A nanobody against a plasmid maintenance system killer protein

The surface this nanobody covers is made of short helical stretches and the loops beside them, with a hydrophobic patch of methionine, alanine, valine and proline next to a polar edge. It belongs to a plasmid maintenance system killer protein from the Terrabacteria group.

Target sequence: MRFKDRDIEAFWLDSSRFIPRRVPPELRRSLFRKLQMLDAAEASGSLNDLRVPPSNRLERLSGDRAGCYSIRVNRQWRLCFLWTKHGIEGVELVDYH

Starting nanobody, 118 residues: QVQLQESGGGLVQPGGSLRLSCIASGRTDRISAMGWFRQVPGKERTFVSGIFFIFGLTYYVNSVKGRFTISRDRAKNTVYLQMNSLKPEDTAVYYCAATMRGSNSVYWGQGTQVTVSS

Predicted structure:
């Protein structure tokens, strides 16, 4: 899985050492769980796995992010990504306040 | 392409336990995730628990955490929901769901009734 955001990539690779400061502490565990779901969906080759659980609110984006998908971390934060033949790319944490 | 059959529902008293089973048949080799949903008459179907096969990641709605356990028997193409400390609000029809590699569809079973009452 390839990242757009360096701080999220560092967090994914070593969550005990690299903590993204823009993410409130209460959301860090949830963020990591959502990254695990992306990793599992990539490994299985099934985007639709992300509909289980439905709280992910998996959706295909339009406009400036056409071709991207998103899942929700909470009401404010989403993970956006591309689903390609090479796997998940451009993983980005976006503030949807 | 895949058929799902739930079993193990029934009538149980509050505090009791049940184990639901979902047996998959057909193109089971492409199943990548399975889950349990429940529906009360007049309301929409809601998520209970799910499992991603590749890493064995499990997920639960908050109201069942610590009481329900999802598990998988790979050899039998079966997913279980162990339901402990059952409450009247757990009363619903429970549906098994599956997703498959290469499909945009979610596959559903017919449902099994769980009733928790004194």
């Amino acid at each position: 899985m390839r990242f757009k955001d360096r701080d999220i990539e560092a967090f994914w690779l070593d969550s005990s050492r690299f903590i993204p400061r823009r993410v409130p502490p209460e959301l860090r565990r949830s963020l990591f769980r959502k990254l695990q779901m992306l990793d599992a969906a990539e490994a299985s080759g099934s985007l639709n796995d992300l509909r289980v659980p439905p709280s992910n609110r998996l959706e295909r984006l339009s406009g400036d992010r056409a071709g991207c998908y998103s899942i929700r971390v909470n009401r404010q934060w989403r993970l956006c990504f591309l689903w390609t033949k090479h796997g998940i790319e451009g993983v980005e944490l976006v503030d949807y306040h | 392409q895949v058929q799902l059959q739930e079993s193990g529902g029934g009538l149980v008293q509050p505090g009791g336990s049940l184990r639901l089973s979902c047996i998959a048949s057909g193109r089971t080799d492409r199943i990548s995730a399975m889950g349990w949903f429940r529906q009360v008459p007049g309301k929409e179907r809601t998520f209970v628990s799910g499992i991603f096969f590749i890493f064995g990641l499990t997920y639960y709605v908050n109201s069942v955490k610590g009481r329900f356990t999802i598990s998988r028997d790979r050899a039998k193409n079966t997913v279980y929901l162990q339901m402990n400390s059952l409450k009247p609000e757990d009363t619903a029809v429970y549906y098994c769901a599956a997703t498959m590699r290469g499909s945009n569809s979610v596959y559903w079973g017919q449902g099994t009734q769980v009733t928790v009452s004194s």

Numbering is sequential along each chain, with no antibody scheme. All structures here are computed, and each change in binding is a prediction about the interface, not a measurement.

At the start, the binder's CDR2 lies over the target's Met37, Ala40 and Ala43, its framework covers target Val52 through Pro54, and CDR1 and CDR3 meet the target around Asn48 and Asp49. Each trial alters the incumbent, the best design so far, and is compared with it. Substitutions are always in the binder.

Trial 1 puts methionine in place of Arg101 and isoleucine in place of Asn104, and predicted binding is much weaker. In CDR3, Arg101 rests against target Ser44, while the backbone of Asn104 hydrogen-bonds to target Asn48. The variant cannot be placed reliably on the target. Hydrophobic side chains may suit this polar edge poorly, but the two effects cannot be separated.

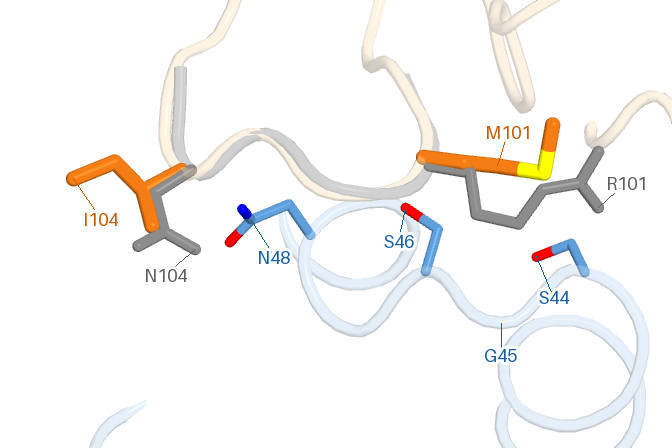
Methionine 101 and isoleucine 104 near target Ser44, Ser46 and Asn48, with old side chains gray, new ones orange and target residues blue. These views use one predicted model apiece and draw its polar contacts as dashes; some don't hold up in repeat predictions, and the text doesn't count them.

Trial 2, with serine in place of Arg101, is expected to be a weaker binder. Again no dependable binding position emerges. Serine is polar, so polarity alone seems insufficient; arginine's long reach toward target Ser44, or its guanidinium group, may be what counts.

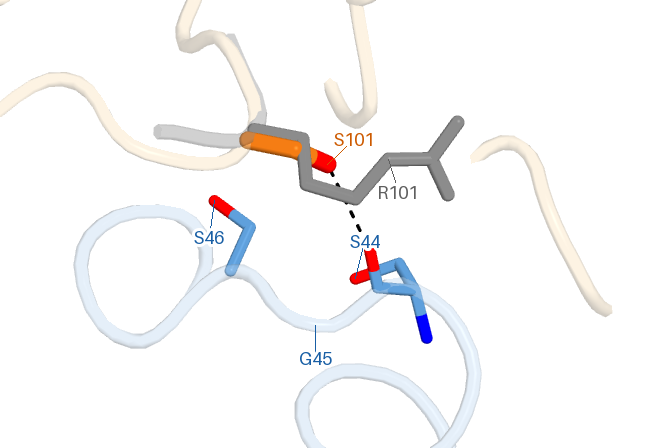
Serine in place of Arg101, with target Ser44, Gly45 and Ser46.

With tyrosine in place of Ser105 in trial 3, predicted binding is about the same. This CDR3 position goes from grazing target Asn48 to hydrogen-bonding with it through the binder's backbone. The new bond brings no evident benefit, and serine stays.

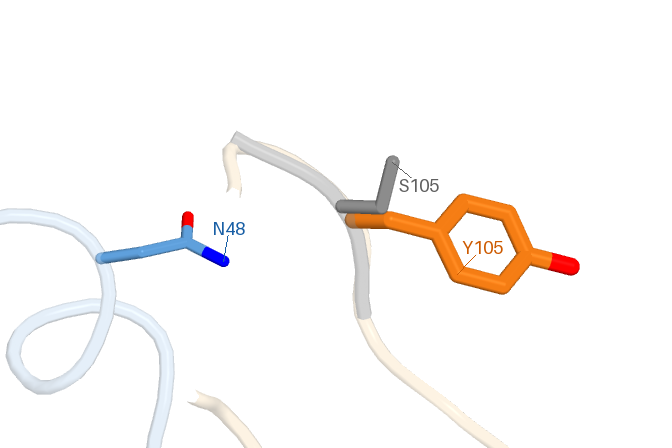
Tyrosine in place of Ser105, with target Asn48.

Trial 4 combines isoleucine in place of Leu57 with glutamine in place of Arg101. Predicted binding is much weaker. Leu57 of CDR2 normally leans on target Gln36, and Arg101 on target Ser44, but the variant's placement is uncertain. Losing arginine has already proved costly, so the isoleucine cannot be judged separately.

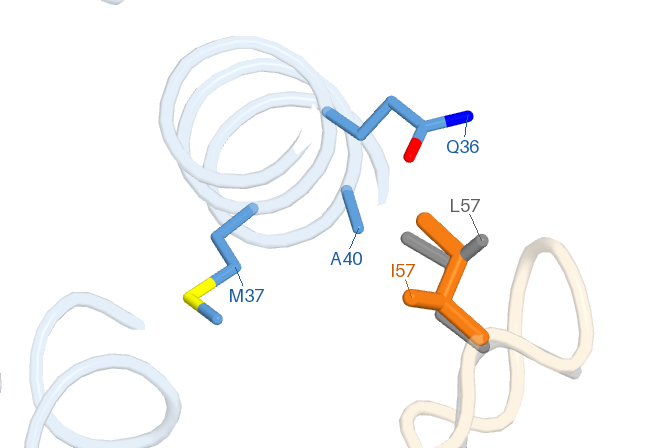
Isoleucine in place of Leu57, with target Gln36, Met37 and Ala40.

Proline in place of Phe52, in trial 5, is expected to make a much weaker binder. This CDR2 ring sits at the heart of the interface, against target Met37, Ala40, Asp49 and Val52, and without it no credible complex forms in the model. Proline probably leaves that space unfilled and may also distort the backbone.

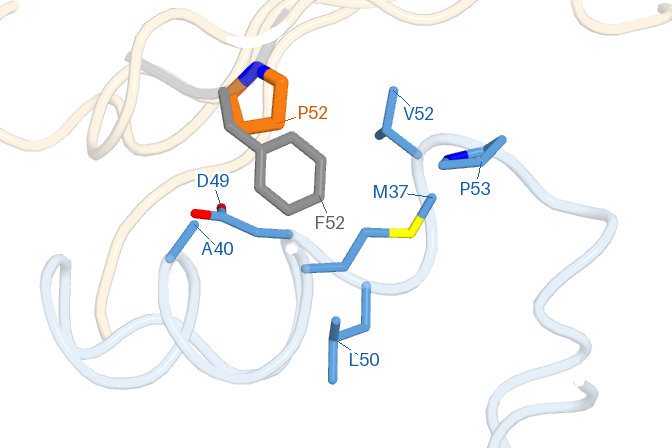
Proline in place of Phe52, laid onto the earlier design's pose, with target Met37, Ala40, Asp49 and Val52.

Trial 6 brings aspartate in place of Gly35 and leucine in place of Phe55, and predicted binding is far weaker. Gly35 of CDR1 only brushes target Val52, whereas Phe55 of CDR2 covers target Asp39, Ala40 and Ala43. The variant has no trustworthy pose. A charge crowded against a valine is a plausible cause, though the lost ring could contribute.

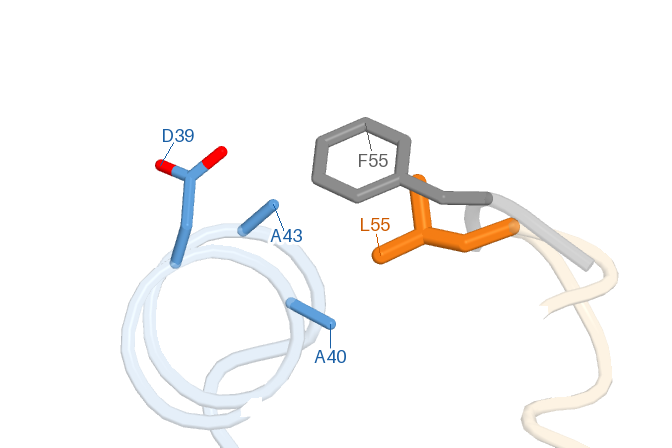
Leucine in place of Phe55, laid onto the earlier design's pose, with target Asp39, Ala40 and Ala43.

In trial 7, valine in place of Ile54 makes predicted binding stronger. The main contacts of this CDR2 residue shift from target Ala40 and Ala43 to Ala43 and Ser44. Valine is one methylene smaller and may settle more easily against such small helical residues. This design becomes the incumbent.

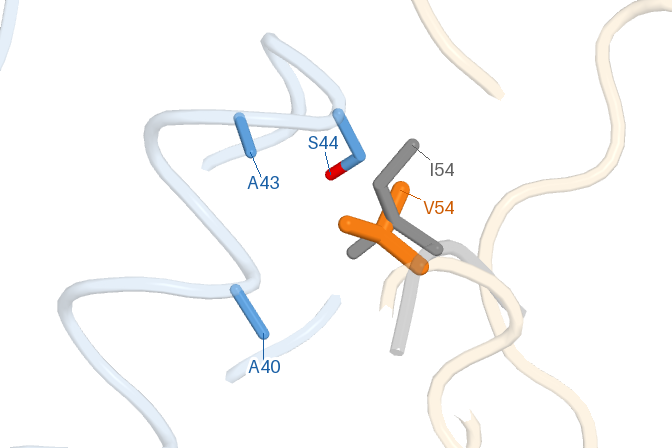
Valine in place of Ile54, with target Ala40, Ala43 and Ser44.

Trial 8 has isoleucine in place of both Thr58 and Ser103, and is expected to be a much weaker binder. In the incumbent, the backbone of Thr58 in CDR2 hydrogen-bonds to target Arg33, and Ser103 in CDR3 just reaches target Asn48. The variant cannot be positioned with confidence, and those modest contacts do not explain why.

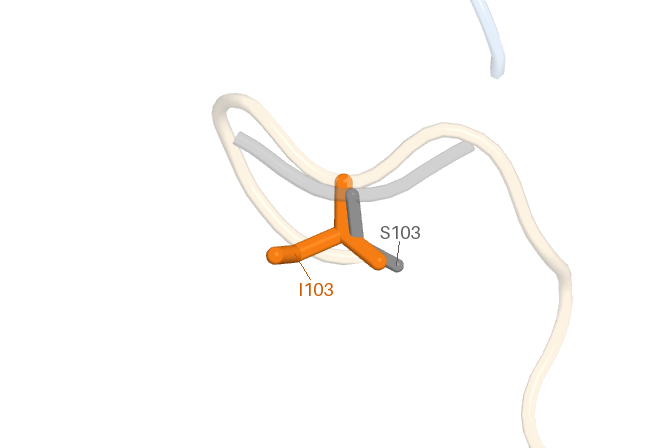
Isoleucine in place of Ser103, with no target residue close enough to be drawn.

Predicted binding is weaker in trial 9, with asparagine in place of Phe55. Where the ring lay across target Asp39, Ala40 and Ala43, the small amide only skims Gln36 and Ala40. Binder Phe37 gains contact with target Val52, but binder Thr99 stops packing against target Asn48. In this design, the lost coverage seems to outweigh the gain.

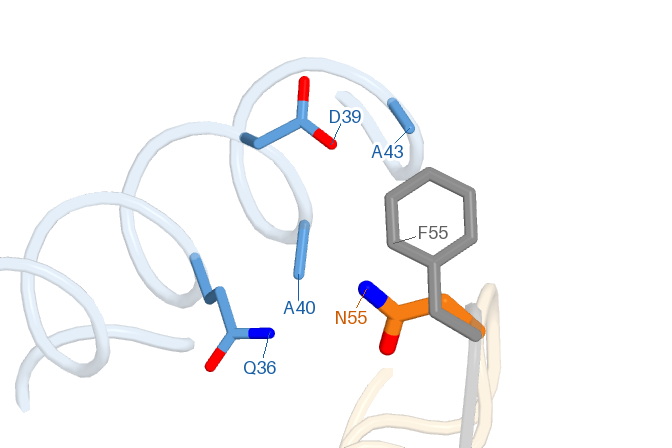
Asparagine in place of Phe55, with target Gln36, Asp39, Ala40 and Ala43.

Trial 10 places phenylalanine in place of Met34, giving what is expected to be a weaker binder. Either side chain at this CDR1 position has only marginal contact with target Val52, so the contacts offer no explanation. The position usually faces a nanobody's core, where a rigid ring might disturb the loop's support.

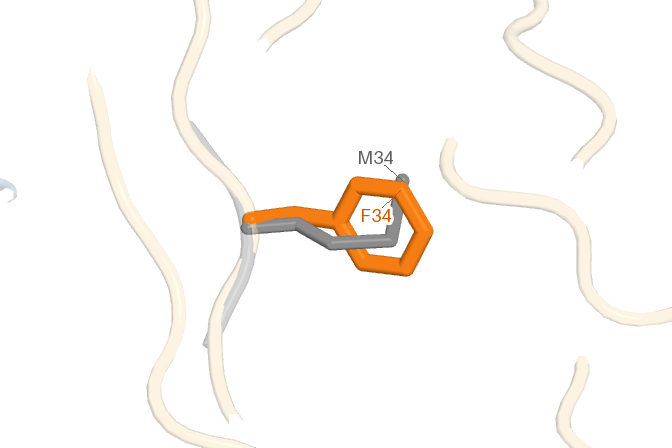
Phenylalanine in place of Met34, with no target residue close enough to be drawn.

Trial 11 uses isoleucine in place of Val106, and predicted binding is stronger. Valine at this CDR3 position has no consistent partner, but isoleucine reaches target Arg51, and the backbone of binder Asn104 now hydrogen-bonds to that arginine too. The extra carbon probably helps by lying against arginine's hydrocarbon stem. The substitution is carried forward.

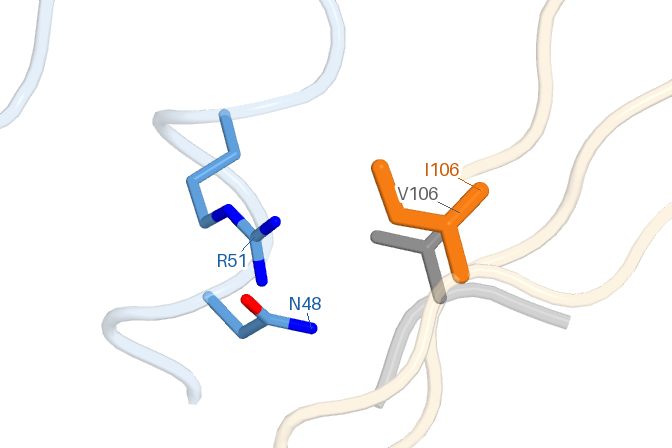
Isoleucine in place of Val106, with target Asn48 and Arg51.

Asparagine in place of Ala33 and valine in place of Met34 make up trial 12, which is expected to be a stronger binder. In CDR1, alanine simply touches target Asp49; asparagine keeps that contact and hydrogen-bonds to the target's backbone at Asp49 and Val52. Val34 makes no lasting contact.

Elsewhere, binder Phe37 gains packing on target Val52, and binder Thr99 on target Asp49. Binder Ser32 loses its bond to target Ser46, and binder Val54 lifts off target Ala40 and Ala43. The asparagine's bonds are an appealing explanation, but neither substitution is tested alone. Both join the incumbent.

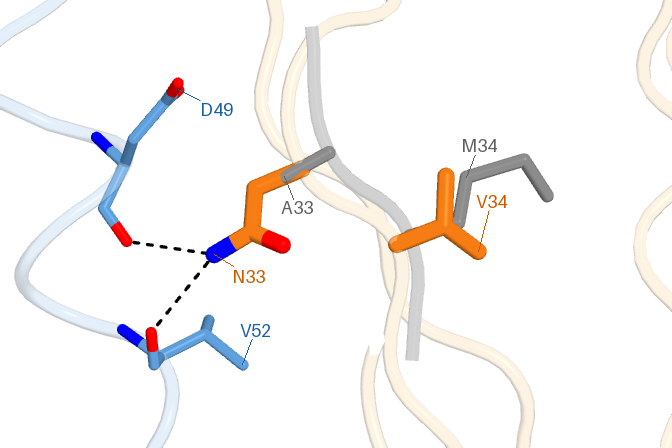
Asparagine in place of Ala33 and valine in place of Met34, with target Asp49 and Val52.

With lysine in place of Arg101, trial 13 has weaker predicted binding. Arginine by now only grazes target Ser44 and Ser46, while lysine packs against Ser44 and hydrogen-bonds to its backbone. The contacts look richer and so do not account for the result. Positive charge alone apparently cannot replace arginine.

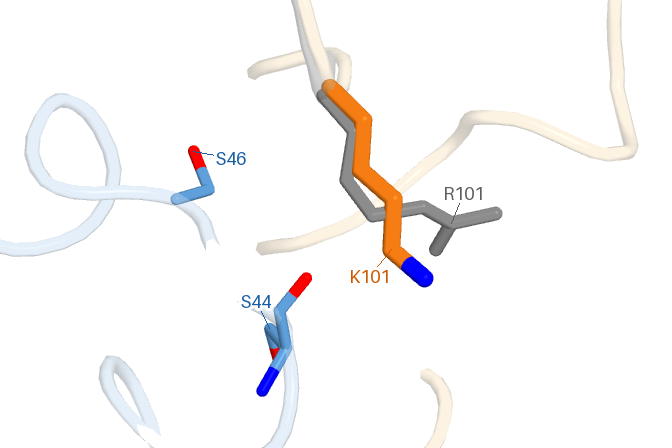
Lysine in place of Arg101, with target Ser44 and Ser46.

Trial 14, phenylalanine in place of Leu57, leaves predicted binding essentially unchanged. Both side chains lie against target Gln36 and Met37, which suggests room for a ring but no reward for it. Leucine is retained.

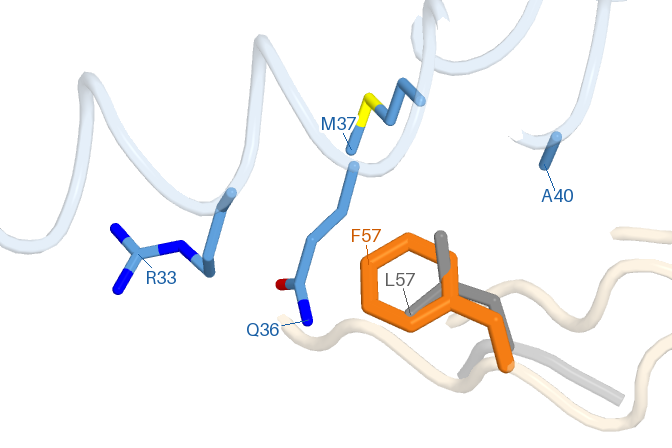
Phenylalanine in place of Leu57, with target Arg33, Gln36, Met37 and Ala40.

Trial 15 pairs asparagine in place of Phe55 with aspartate in place of Asn104, and predicted binding is stronger. Position 55 goes from packing against target Ala40 to scarcely touching it, while binder Val54 regains target Ala40 and Ala43. Position 104 keeps its backbone bond to target Arg51.

The same asparagine weakened predicted binding in trial 9, but the ring covered more of the target then, so it may now be cheaper to lose. Aspartate might also be attracted to the arginine. The cause remains open, and both substitutions are kept.

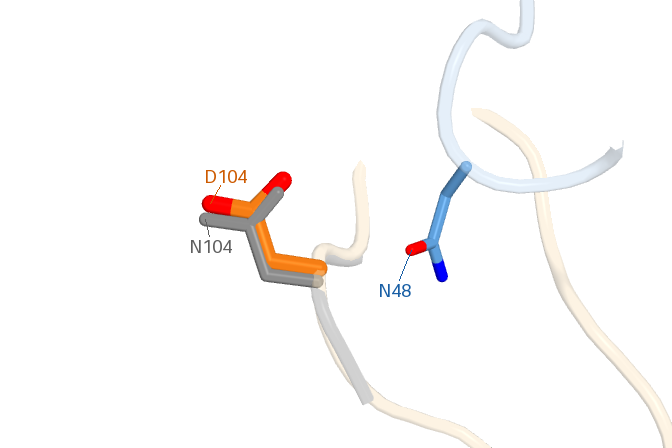
Aspartate in place of Asn104, with target Asn48.

Arginine in place of Asn33 and threonine in place of Ser105, in trial 16, are expected to give a much weaker binder. The incumbent's Asn33 bonds to the target's backbone at Asp49 and Val52, and its Ser105 backbone now bonds to target Asn48. No convincing pose is found for the variant. Arginine may be too long for the asparagine's site, although threonine is not ruled out.

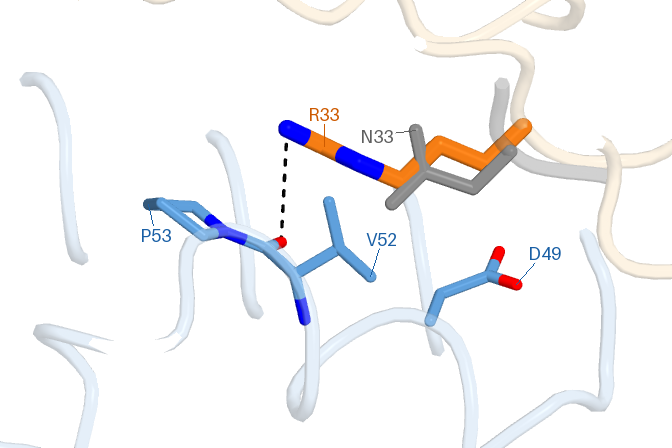
Arginine in place of Asn33, with target Asp49, Val52 and Pro53.

Predicted binding holds level in trial 17, with glutamate in place of Ser105. The bond to target Asn48 persists, as is reasonable for one made by the binder's backbone. As with tyrosine, the side chain adds nothing evident, and the incumbent stands.

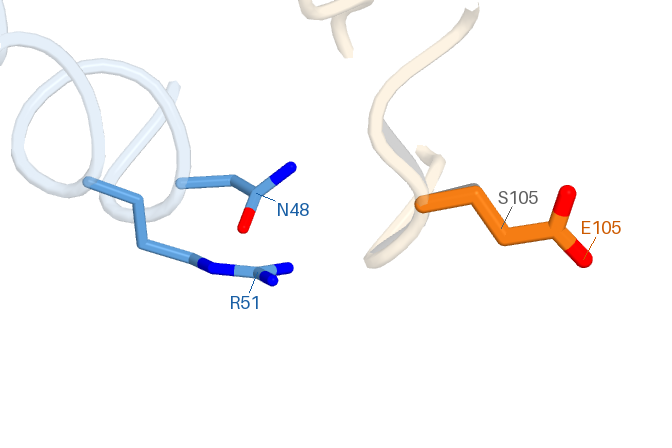
Glutamate in place of Ser105, with target Asn48 and Arg51.

Trial 18 introduces leucine in place of Tyr59 and serine in place of Asp104; predicted binding is much weaker. Tyr59 of CDR2 spans target Met37 and Pro53, while Asp104 bonds to target Arg51 through its backbone. The variant's position on the target is unresolved. Aromatic rings pack well against methionine and proline, making the lost tyrosine the likelier, though unproven, cause.

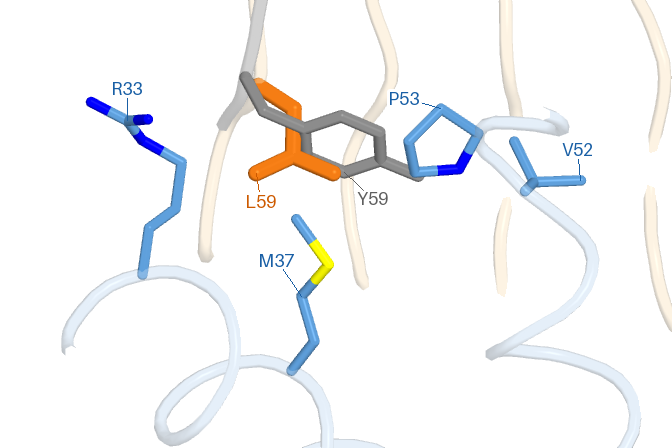
Leucine in place of Tyr59, with target Arg33, Met37, Val52 and Pro53.

In trial 19, glutamine in place of Asp104 is expected to bind about as well as the incumbent. The backbone bond to target Arg51 survives, suggesting that negative charge is not essential here. Aspartate stays.

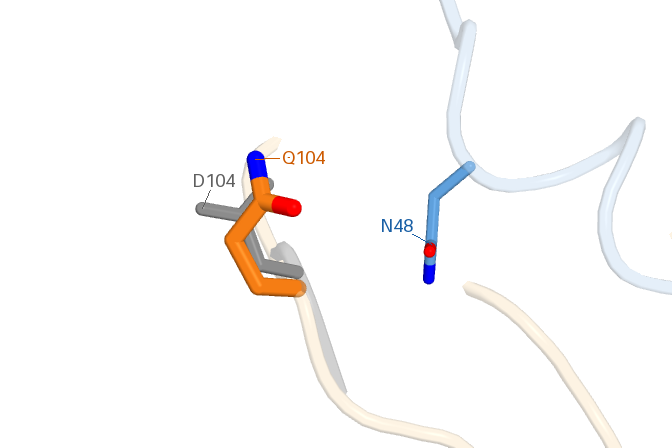
Glutamine in place of Asp104, with target Asn48.

The best design overall comes from trial 15 and carries Asn33, Val34, Val54, Asn55, Asp104 and Ile106. Its interface is modelled with confidence, and its predicted binding is much stronger than that of the starting nanobody.

Final sequence: QVQLQESGGGLVQPGGSLRLSCIASGRTDRISNVGWFRQVPGKERTFVSGIFFVNGLTYYVNSVKGRFTISRDRAKNTVYLQMNSLKPEDTAVYYCAATMRGSDSIYWGQGTQVTVSS

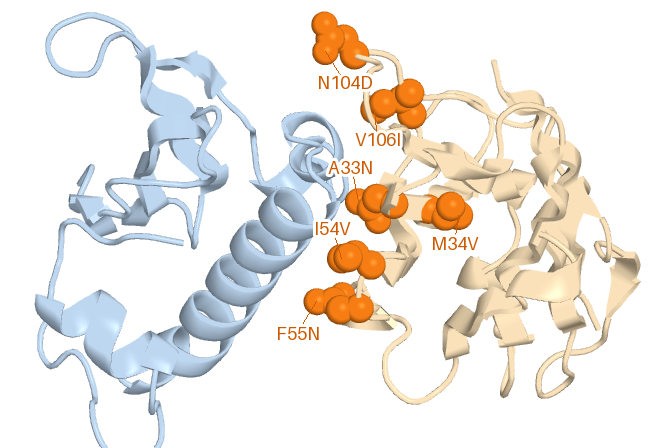
The whole final complex, with the target pale blue, the binder pale orange and side chains that differ from the start as orange spheres.

Against this target, the predictions favor aromatic cover for the hydrophobic patch: binder Phe52 on target Met37 and Ala40, binder Tyr59 on target Met37 and Pro53, and the framework's Phe37 and Phe47, never varied, over target Val52 through Pro54. Beside these, they favor a compact valine at binder position 54 and accept leucine or phenylalanine at 57.

At the polar edge, binder Ser32 and Thr99 hydrogen-bond to target Asp49, and binder Asn33, introduced with Val34, bonds to the target's backbone. CDR3 holds target Asn48 and Arg51 largely through its own backbone, which leaves some side-chain freedom at 104 and 105, while isoleucine is favored at 106 for reaching Arg51.

The predictions argue against replacing binder Arg101, even with lysine, and against proline at 52 or phenylalanine at 34. Aspartate at 35, arginine at 33, leucine at 59 and isoleucine at 58 or 103 are also suspect, though each appears only in a pair. Whether position 55 needs its ring depends on the rest of the design.